Q: The target is a Bacillus protein known as group-specific protein, possibly just one domain of it. Its sequence is: MKENEKNVADKILEQLERRIDLIATKFMNGKSDRLESQKELEGIEGICRDILNTLYPIAEEKTKSINELFMKTSELLRV

The starting antibody Fv is: VH: QVQLQQSGPRLVRPSQTLSLTCAISGDSITNTSNVWSWIRQSPSRGLEWLGRTLLYKKWFNDYAVSVKSRITVNPDTSRNQFTLQLNSVTPEDTALYYCARFVLKIDDSLRDYWGQGTLVTVSS VL: QSALTQPASVSGSPGQSITISCTGTSSDVGGYNSVTWYQQHPDKAPKVLLYYVSNRASGVSSRFSGSKSGNTASLTISGLQAEDQADYHCSSPDISSPWVFGGGTKLTVL

Predicted starting complex, target first:
Amino acid sequence: MKENEKNVADKILEQLERRIDLIATKFMNGKSDRLESQKELEGIEGICRDILNTLYPIAEEKTKSINELFMKTSELLRV
Amino acid sequence: QVQLQQSGPRLVRPSQTLSLTCAISGDSITNTSNVWSWIRQSPSRGLEWLGRTLLYKKWFNDYAVSVKSRITVNPDTSRNQFTLQLNSVTPEDTALYYCARFVLKIDDSLRDYWGQGTLVTVSS
Amino acid sequence: QSALTQPASVSGSPGQSITISCTGTSSDVGGYNSVTWYQQHPDKAPKVLLYYVSNRASGVSSRFSGSKSGNTASLTISGLQAEDQADYHCSSPDISSPWVFGGGTKLTVL
């Protein structure tokens, strides 16, 4: 198990989290409009889901947190 | 139970600034799952979203194009409230003003809470 | 002057079904799967009935249903009751706003 697997998983998840966070902050700072932001989220949705499902057994709390961030970013465009 | 209590003047003269306050109880203005919004309603234009403020690492504002040059929405964390300022009003700004809280979640907690409404008349 | 088009009024008798339409463009209703319907009784704030086109808000009767085809969303109220008499509004995001509203529909129960 291991500590190495968890460390690698955590690094992968940190990069995914930064990518989602960038979509949200670009939109809120006016650097991306609503349609561009929706397309960016749609463009990573499949890869995001695959990474989170693969790494869930190793990093349950972090994968849940990142899924919530993805959903919150999606809602930001609609509420 | 979340409640939004509005306050502010009901009569404003043309060219002045309309200022309304929305006080929050049962929730915190710093809750990052919430979006704090102003919406108005008039017979001629129906419902109009005016703007919102939300906390995502820092405070962000988002305003309707039609009022963007005249509007400010400010959070006040010490009083757990948020305000609307609309500058340079005209009679076309006469409307029933609502504050509202919306949630950045998809599930069954997607509840909107609205203030009681404040009818503001802009007239000489 | 609303961006979304709703009929100004609709009427029906108790027990009937009625449908209220909300028509926009590919840049709002057609481009986003996020149409919201609101019910508003006199002197009250609007209350969410449906969100994401067809999901009922908590406590909303199954008599209310929603659908969307192309640029038009529809609210259907089956088994019409006297308390359904109200104004009904639709909204959708567009490129610049989380809510662009329809002009509203007054439902009269005869």

Where is the site?

A: It is mostly helical, taking in residues from Asp21 to Glu42 and from Leu69 to the last residue, Val79. All structures and binding effects here are computed, not measured. Numbering is sequential along each chain. Antibody residues are marked heavy or light, and the rest are the target's.

Q: Heavy Arg52 hydrogen-bonds to the backbones of Leu76 and Val79, near the like-charged Arg34, and heavy Phe102 rests against Val79. What is the predicted verdict on heavy Arg52 to Pro with heavy Phe102 to Val: tighter, looser or the same?

A: Far looser, with no reliable pose. Proline cannot donate those hydrogen bonds and valine offers less surface, so either may be responsible.

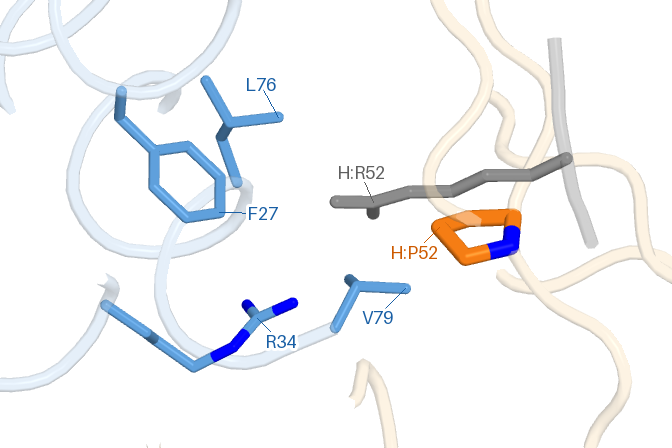
Heavy Arg52 to Pro, old side chain gray and new orange, with target Arg34, Leu76 and Val79 in blue. The close-ups each come from a single predicted structure, whose polar contacts are dashed; the text follows the consensus of the predictions, so the two can differ.

Q: Light Pro98 lies against Arg34 and Val79. Does light Pro98 to Tyr do anything to binding?

A: Yes, it is predicted to weaken it greatly, and the pose becomes uncertain. CDR-L3 may depend on proline's compact, rigid ring.

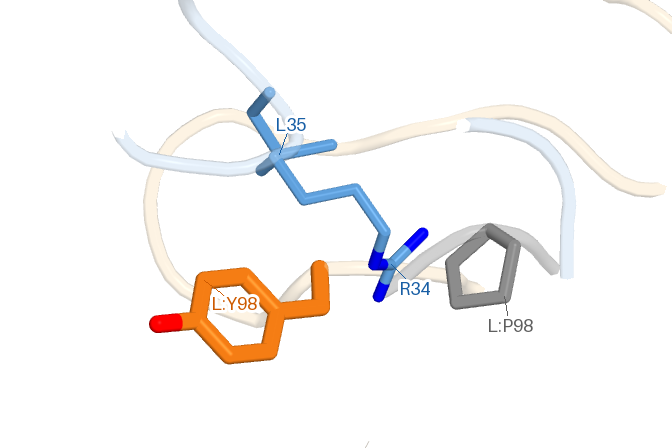
Light Pro98 to Tyr with Arg34 and Leu35, the old binder overlaid on the new pose.

Q: Heavy Ser33 grazes Lys72, and light Tyr32 contacts Arg34 and Gln38. Does heavy Ser33 to Asn with light Tyr32 to Phe hold the target more firmly?

A: Yes, more firmly by prediction, and this becomes the parent sequence for later mutants. The asparagine hydrogen-bonds to Lys72, while the phenylalanine keeps both contacts and adds Leu35. Longer polar reach and a more hydrophobic ring could each help.

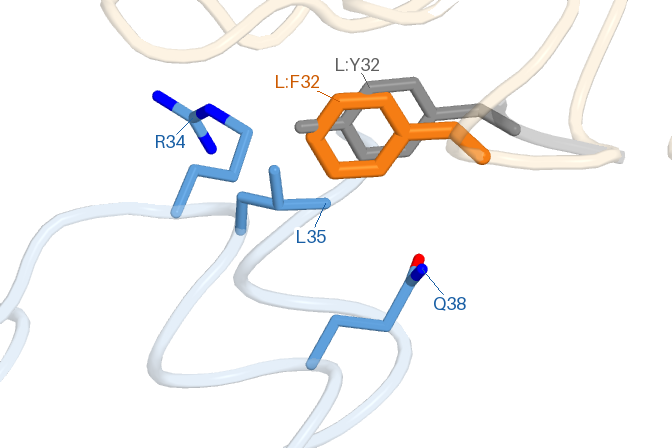
Light Tyr32 to Phe with Arg34, Leu35 and Gln38.

Q: Heavy Thr30 has no stable contact, and light Trp99 leans on Val79. Tighter or looser after heavy Thr30 to Ser with light Trp99 to Asn?

A: Tighter, as modelled, and both are carried forward. The serine makes no lasting contact and the asparagine only brushes Arg78 and Val79, but light Thr36 gains a hydrogen bond to Arg78, and light Tyr52 one to Ser74. Removing the bulky indole may let that helix settle.

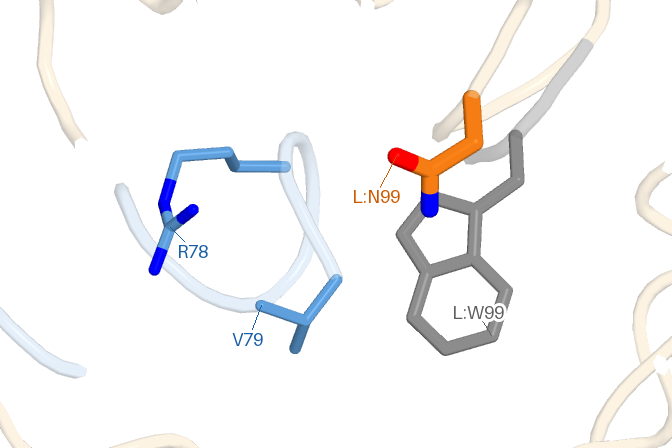
Light Trp99 to Asn with Arg78 and Val79.

Q: Light Phe32 covers Arg34, Leu35 and Gln38, while light Asn99 skims Arg78 and Val79. What is the verdict on light Phe32 to Gln with light Asn99 to Tyr?

A: Predicted binding is far looser. The tyrosine meets Arg78, but the glutamine makes only glancing contacts, and heavy Val35 and heavy Arg52 lose their packing against Val79. Losing one ring and crowding in another may both hurt.

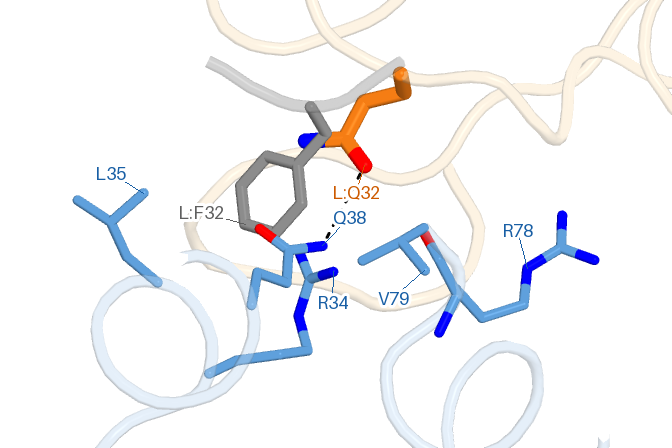
Light Phe32 to Gln with Arg34, Leu35, Gln38 and Arg78.

Q: Heavy Leu104 sits against Lys72, Glu75 and Leu76. Does heavy Leu104 to Phe do anything, paired with light Phe32 to Tyr at the Arg34, Leu35 and Gln38 patch?

A: Yes, it sharply weakens computed binding. The new phenylalanine trades Leu76 for Val79, and the tyrosine keeps only Gln38. Lost contact with both target leucines probably matters.

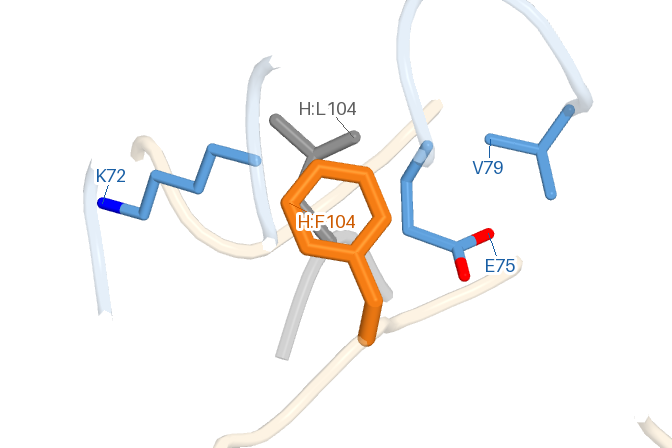
Heavy Leu104 to Phe with Lys72, Glu75 and Val79, the old binder overlaid on the new pose.

Q: Light Pro93 contacts Arg78, and light Ser97 just reaches Arg34. I'm curious whether light Pro93 to Arg with light Ser97 to Val binds more firmly than the parent sequence.

A: No, far less firmly in the prediction, with no dependable pose. An arginine near Arg78 may be repelled, and CDR-L3 may lose its shape.

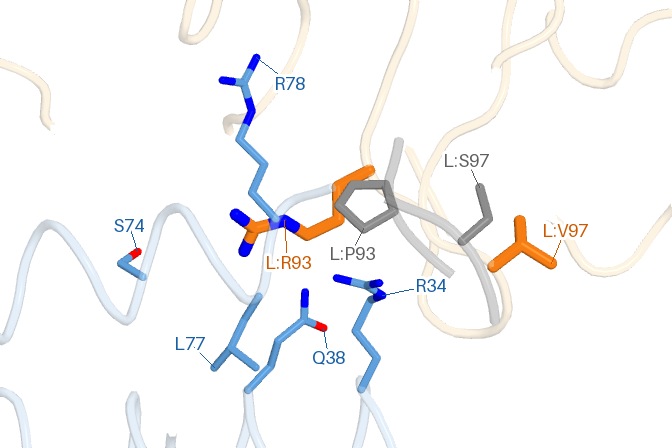
Light Pro93 to Arg and light Ser97 to Val with Arg34, Leu77 and Arg78.

Q: Heavy Phe60 touches Met28 and Leu76, while light Gly31 grazes Leu35, Gln38 and Glu42. Tighter or looser after heavy Phe60 to Val with light Gly31 to Leu?

A: Neither, really, as computed, so the parent sequence stays. The valine keeps Met28 and the leucine takes over Leu35 from light Phe32. Heavy Tyr56 picks up Leu76, so gains and losses plausibly cancel.

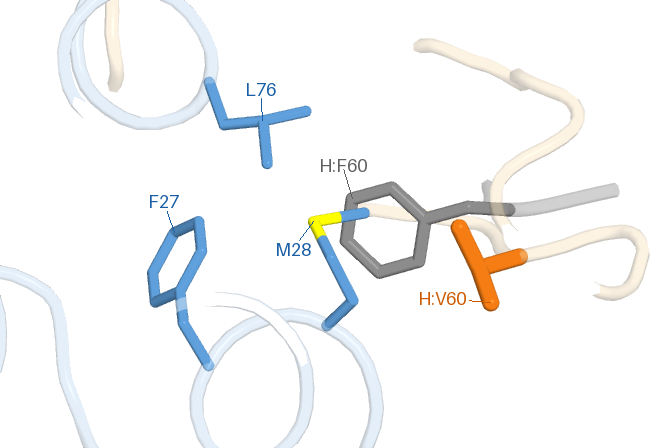
Heavy Phe60 to Val with Phe27, Met28 and Leu76.

Q: Heavy Val35 rests on Val79, and heavy Val103 brushes Glu75 and Val79. Your verdict on heavy Val35 to Ile with heavy Val103 to Thr?

A: Looser, by prediction. The isoleucine hardly reaches Val79 and the threonine has no stable contact. Heavy Arg52 loses its Leu76 hydrogen bond and heavy Asp62 its Arg34 salt bridge, suggesting the target shifts.

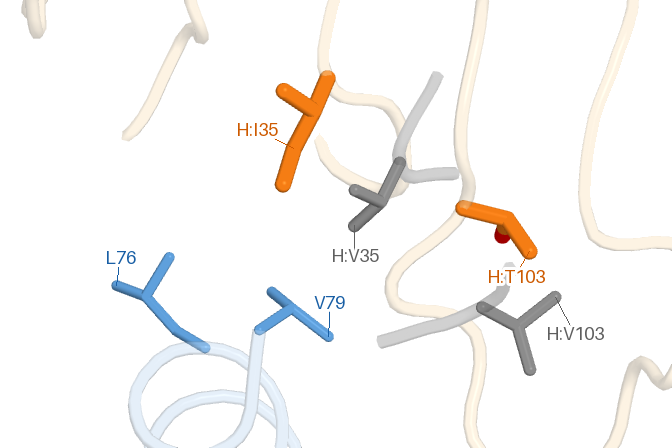
Heavy Val35 to Ile and heavy Val103 to Thr with Leu76 and Val79.

Q: Does heavy Val35 to Tyr, at that Val79 contact, do anything together with heavy Phe60 to Gln, at the Met28 and Leu76 contact?

A: Yes, it greatly weakens modelled binding, leaving no trustworthy pose. Tyrosine may be too large beside Val79, and glutamine too polar for its hydrophobic neighbors.

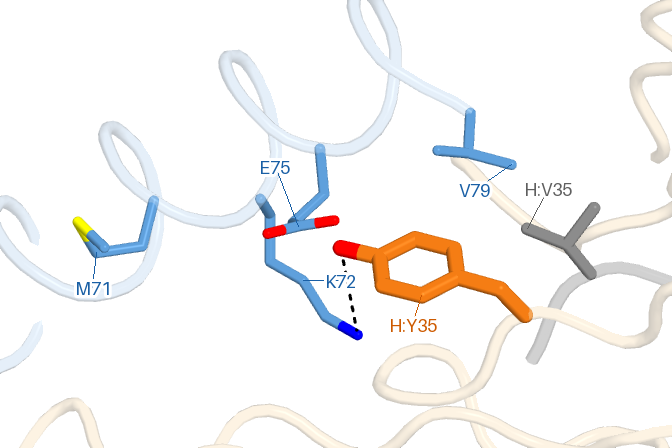
Heavy Val35 to Tyr with Met71, Lys72, Glu75 and Val79.

Q: Take heavy Phe60 to Ser, again at Met28 and Leu76, with heavy Leu104 to Met, at Lys72, Glu75 and Leu76. Is the target held more firmly?

A: No, less firmly, as predicted. The methionine keeps those contacts and adds Val79, but the serine only grazes Met28, and hydrogen bonds to Lys72 and Leu76 disappear elsewhere. Lost hydrophobic cover may be the cost.

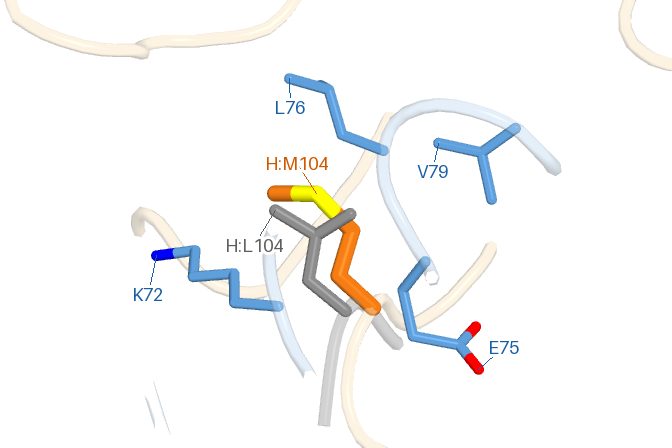
Heavy Leu104 to Met with Lys72, Glu75, Leu76 and Val79.

Q: The backbone of heavy Thr32 hydrogen-bonds to Lys72. Tighter or looser after heavy Thr32 to Asp?

A: Neither, really, in the prediction, and it is not kept. The aspartate retains that bond and adds a salt bridge to Lys72, but heavy Asn33 loses its own bond there, perhaps an even exchange.

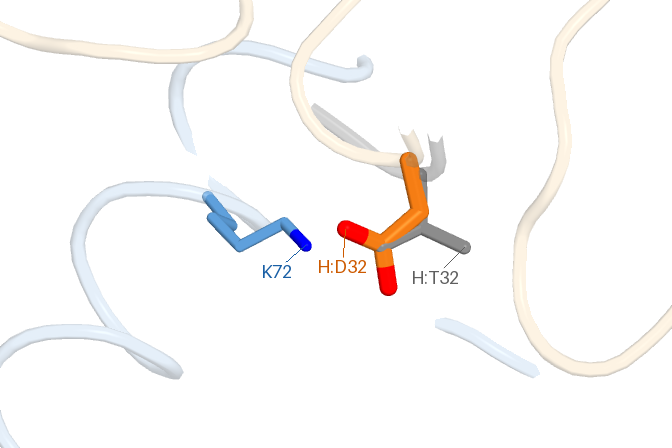
Heavy Thr32 to Asp with Lys72.

Q: Light Ile95 lies against Asp33. What is the verdict on light Ile95 to Arg?

A: Predicted binding is tighter, and the mutation joins the parent sequence. The arginine forms a salt bridge with Asp33, contacts Leu35 and makes a backbone-to-backbone hydrogen bond with Arg34. A positive charge likely suits this acidic spot better than a hydrocarbon does.

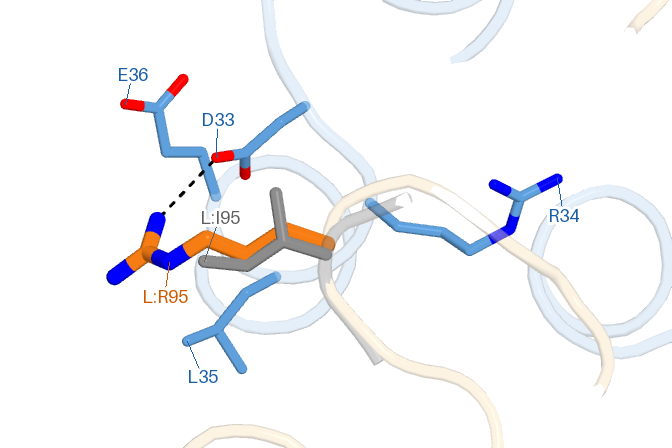
Light Ile95 to Arg with Asp33, Arg34, Leu35 and Glu36.

Q: Heavy Val103 skims Glu75 and Val79, and light Pro98 now nestles against Arg34, Arg78 and Val79. Does heavy Val103 to Ile with light Pro98 to Asp do anything?

A: Yes, computed binding is much weaker. The isoleucine just brushes Glu75, and the aspartate makes only a backbone hydrogen bond to Arg34. Losing proline's packing is a likely contributor.

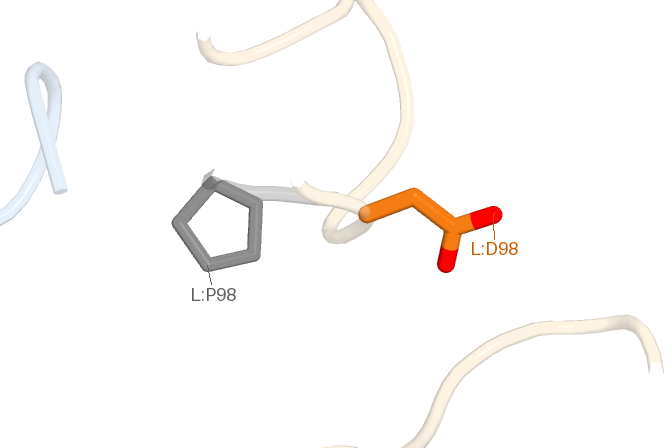
Light Pro98 to Asp, the old binder overlaid on the new pose, with no target residue drawn.

Q: I'm curious about light Phe32 to Ile alone, where the ring meets Arg34, Leu35 and Gln38. Is the target bound more firmly?

A: No, less firmly, as modelled. The isoleucine keeps only Leu35, so the ring's breadth seems necessary to span this patch.

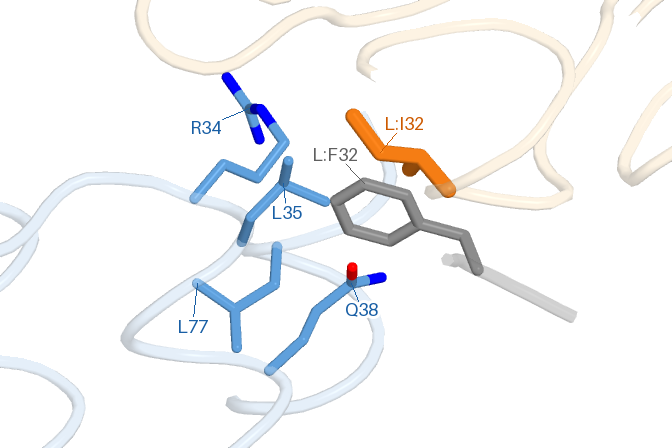
Light Phe32 to Ile with Arg34, Leu35, Gln38 and Leu77.

Q: Heavy Val35 contacts Val79, as does light Pro98, which also meets Arg34 and Arg78. Tighter or looser after heavy Val35 to Thr with light Pro98 to Trp?

A: Looser, by prediction. The threonine contacts Glu75 instead, and the tryptophan offers just a backbone hydrogen bond to Arg34. New light-chain hydrogen bonds to Arg78 apparently cannot replace the lost packing.

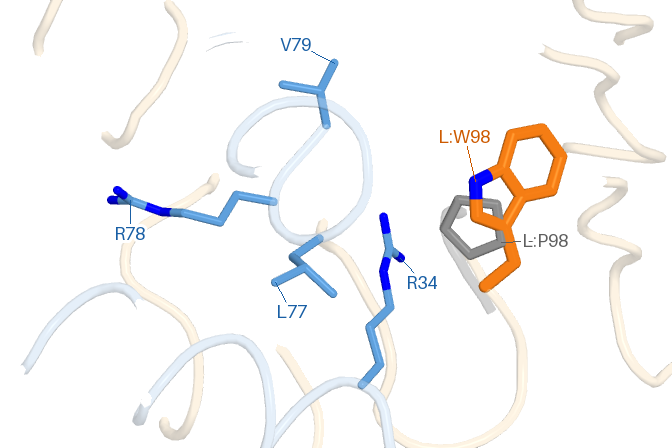
Light Pro98 to Trp with Arg34, Leu77, Arg78 and Val79.

Q: Which mutant ranks best overall?

A: The one combining heavy Thr30 to Ser, heavy Ser33 to Asn, light Tyr32 to Phe, light Ile95 to Arg and light Trp99 to Asn. It is predicted to bind far better than the start, and its sequence is: VH: QVQLQQSGPRLVRPSQTLSLTCAISGDSISNTNNVWSWIRQSPSRGLEWLGRTLLYKKWFNDYAVSVKSRITVNPDTSRNQFTLQLNSVTPEDTALYYCARFVLKIDDSLRDYWGQGTLVTVSS VL: QSALTQPASVSGSPGQSITISCTGTSSDVGGFNSVTWYQQHPDKAPKVLLYYVSNRASGVSSRFSGSKSGNTASLTISGLQAEDQADYHCSSPDRSSPNVFGGGTKLTVL

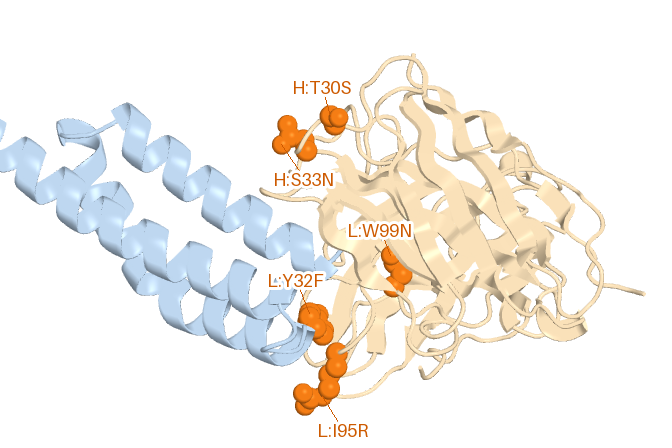
The whole final complex, target pale blue and binder pale orange, with side chains that differ from the start as orange spheres.

Q: What does this target want from a binder?

A: The predictions favor snug hydrophobic cover of Met28, Leu76 and Val79, supplied by heavy-chain Val35, Tyr56, Phe60, Phe102 and Leu104. Polar partners surround it: heavy Arg52 for the backbone at the target's end, heavy Asn33 for Lys72, heavy Lys57 for Asp21, heavy Asp62 for Arg34, and light Tyr52 for Glu75 and Arg78.

Single mutations give the clearest evidence, favoring positive light Arg95 beside Asp33, aromatic light Phe32 over Leu35 and compact light Pro98. Paired mutations suggest, less certainly, avoiding large rings at light 99 or heavy 104, polar residues at heavy 60, and replacements for heavy Val35, heavy Arg52 or light Pro93.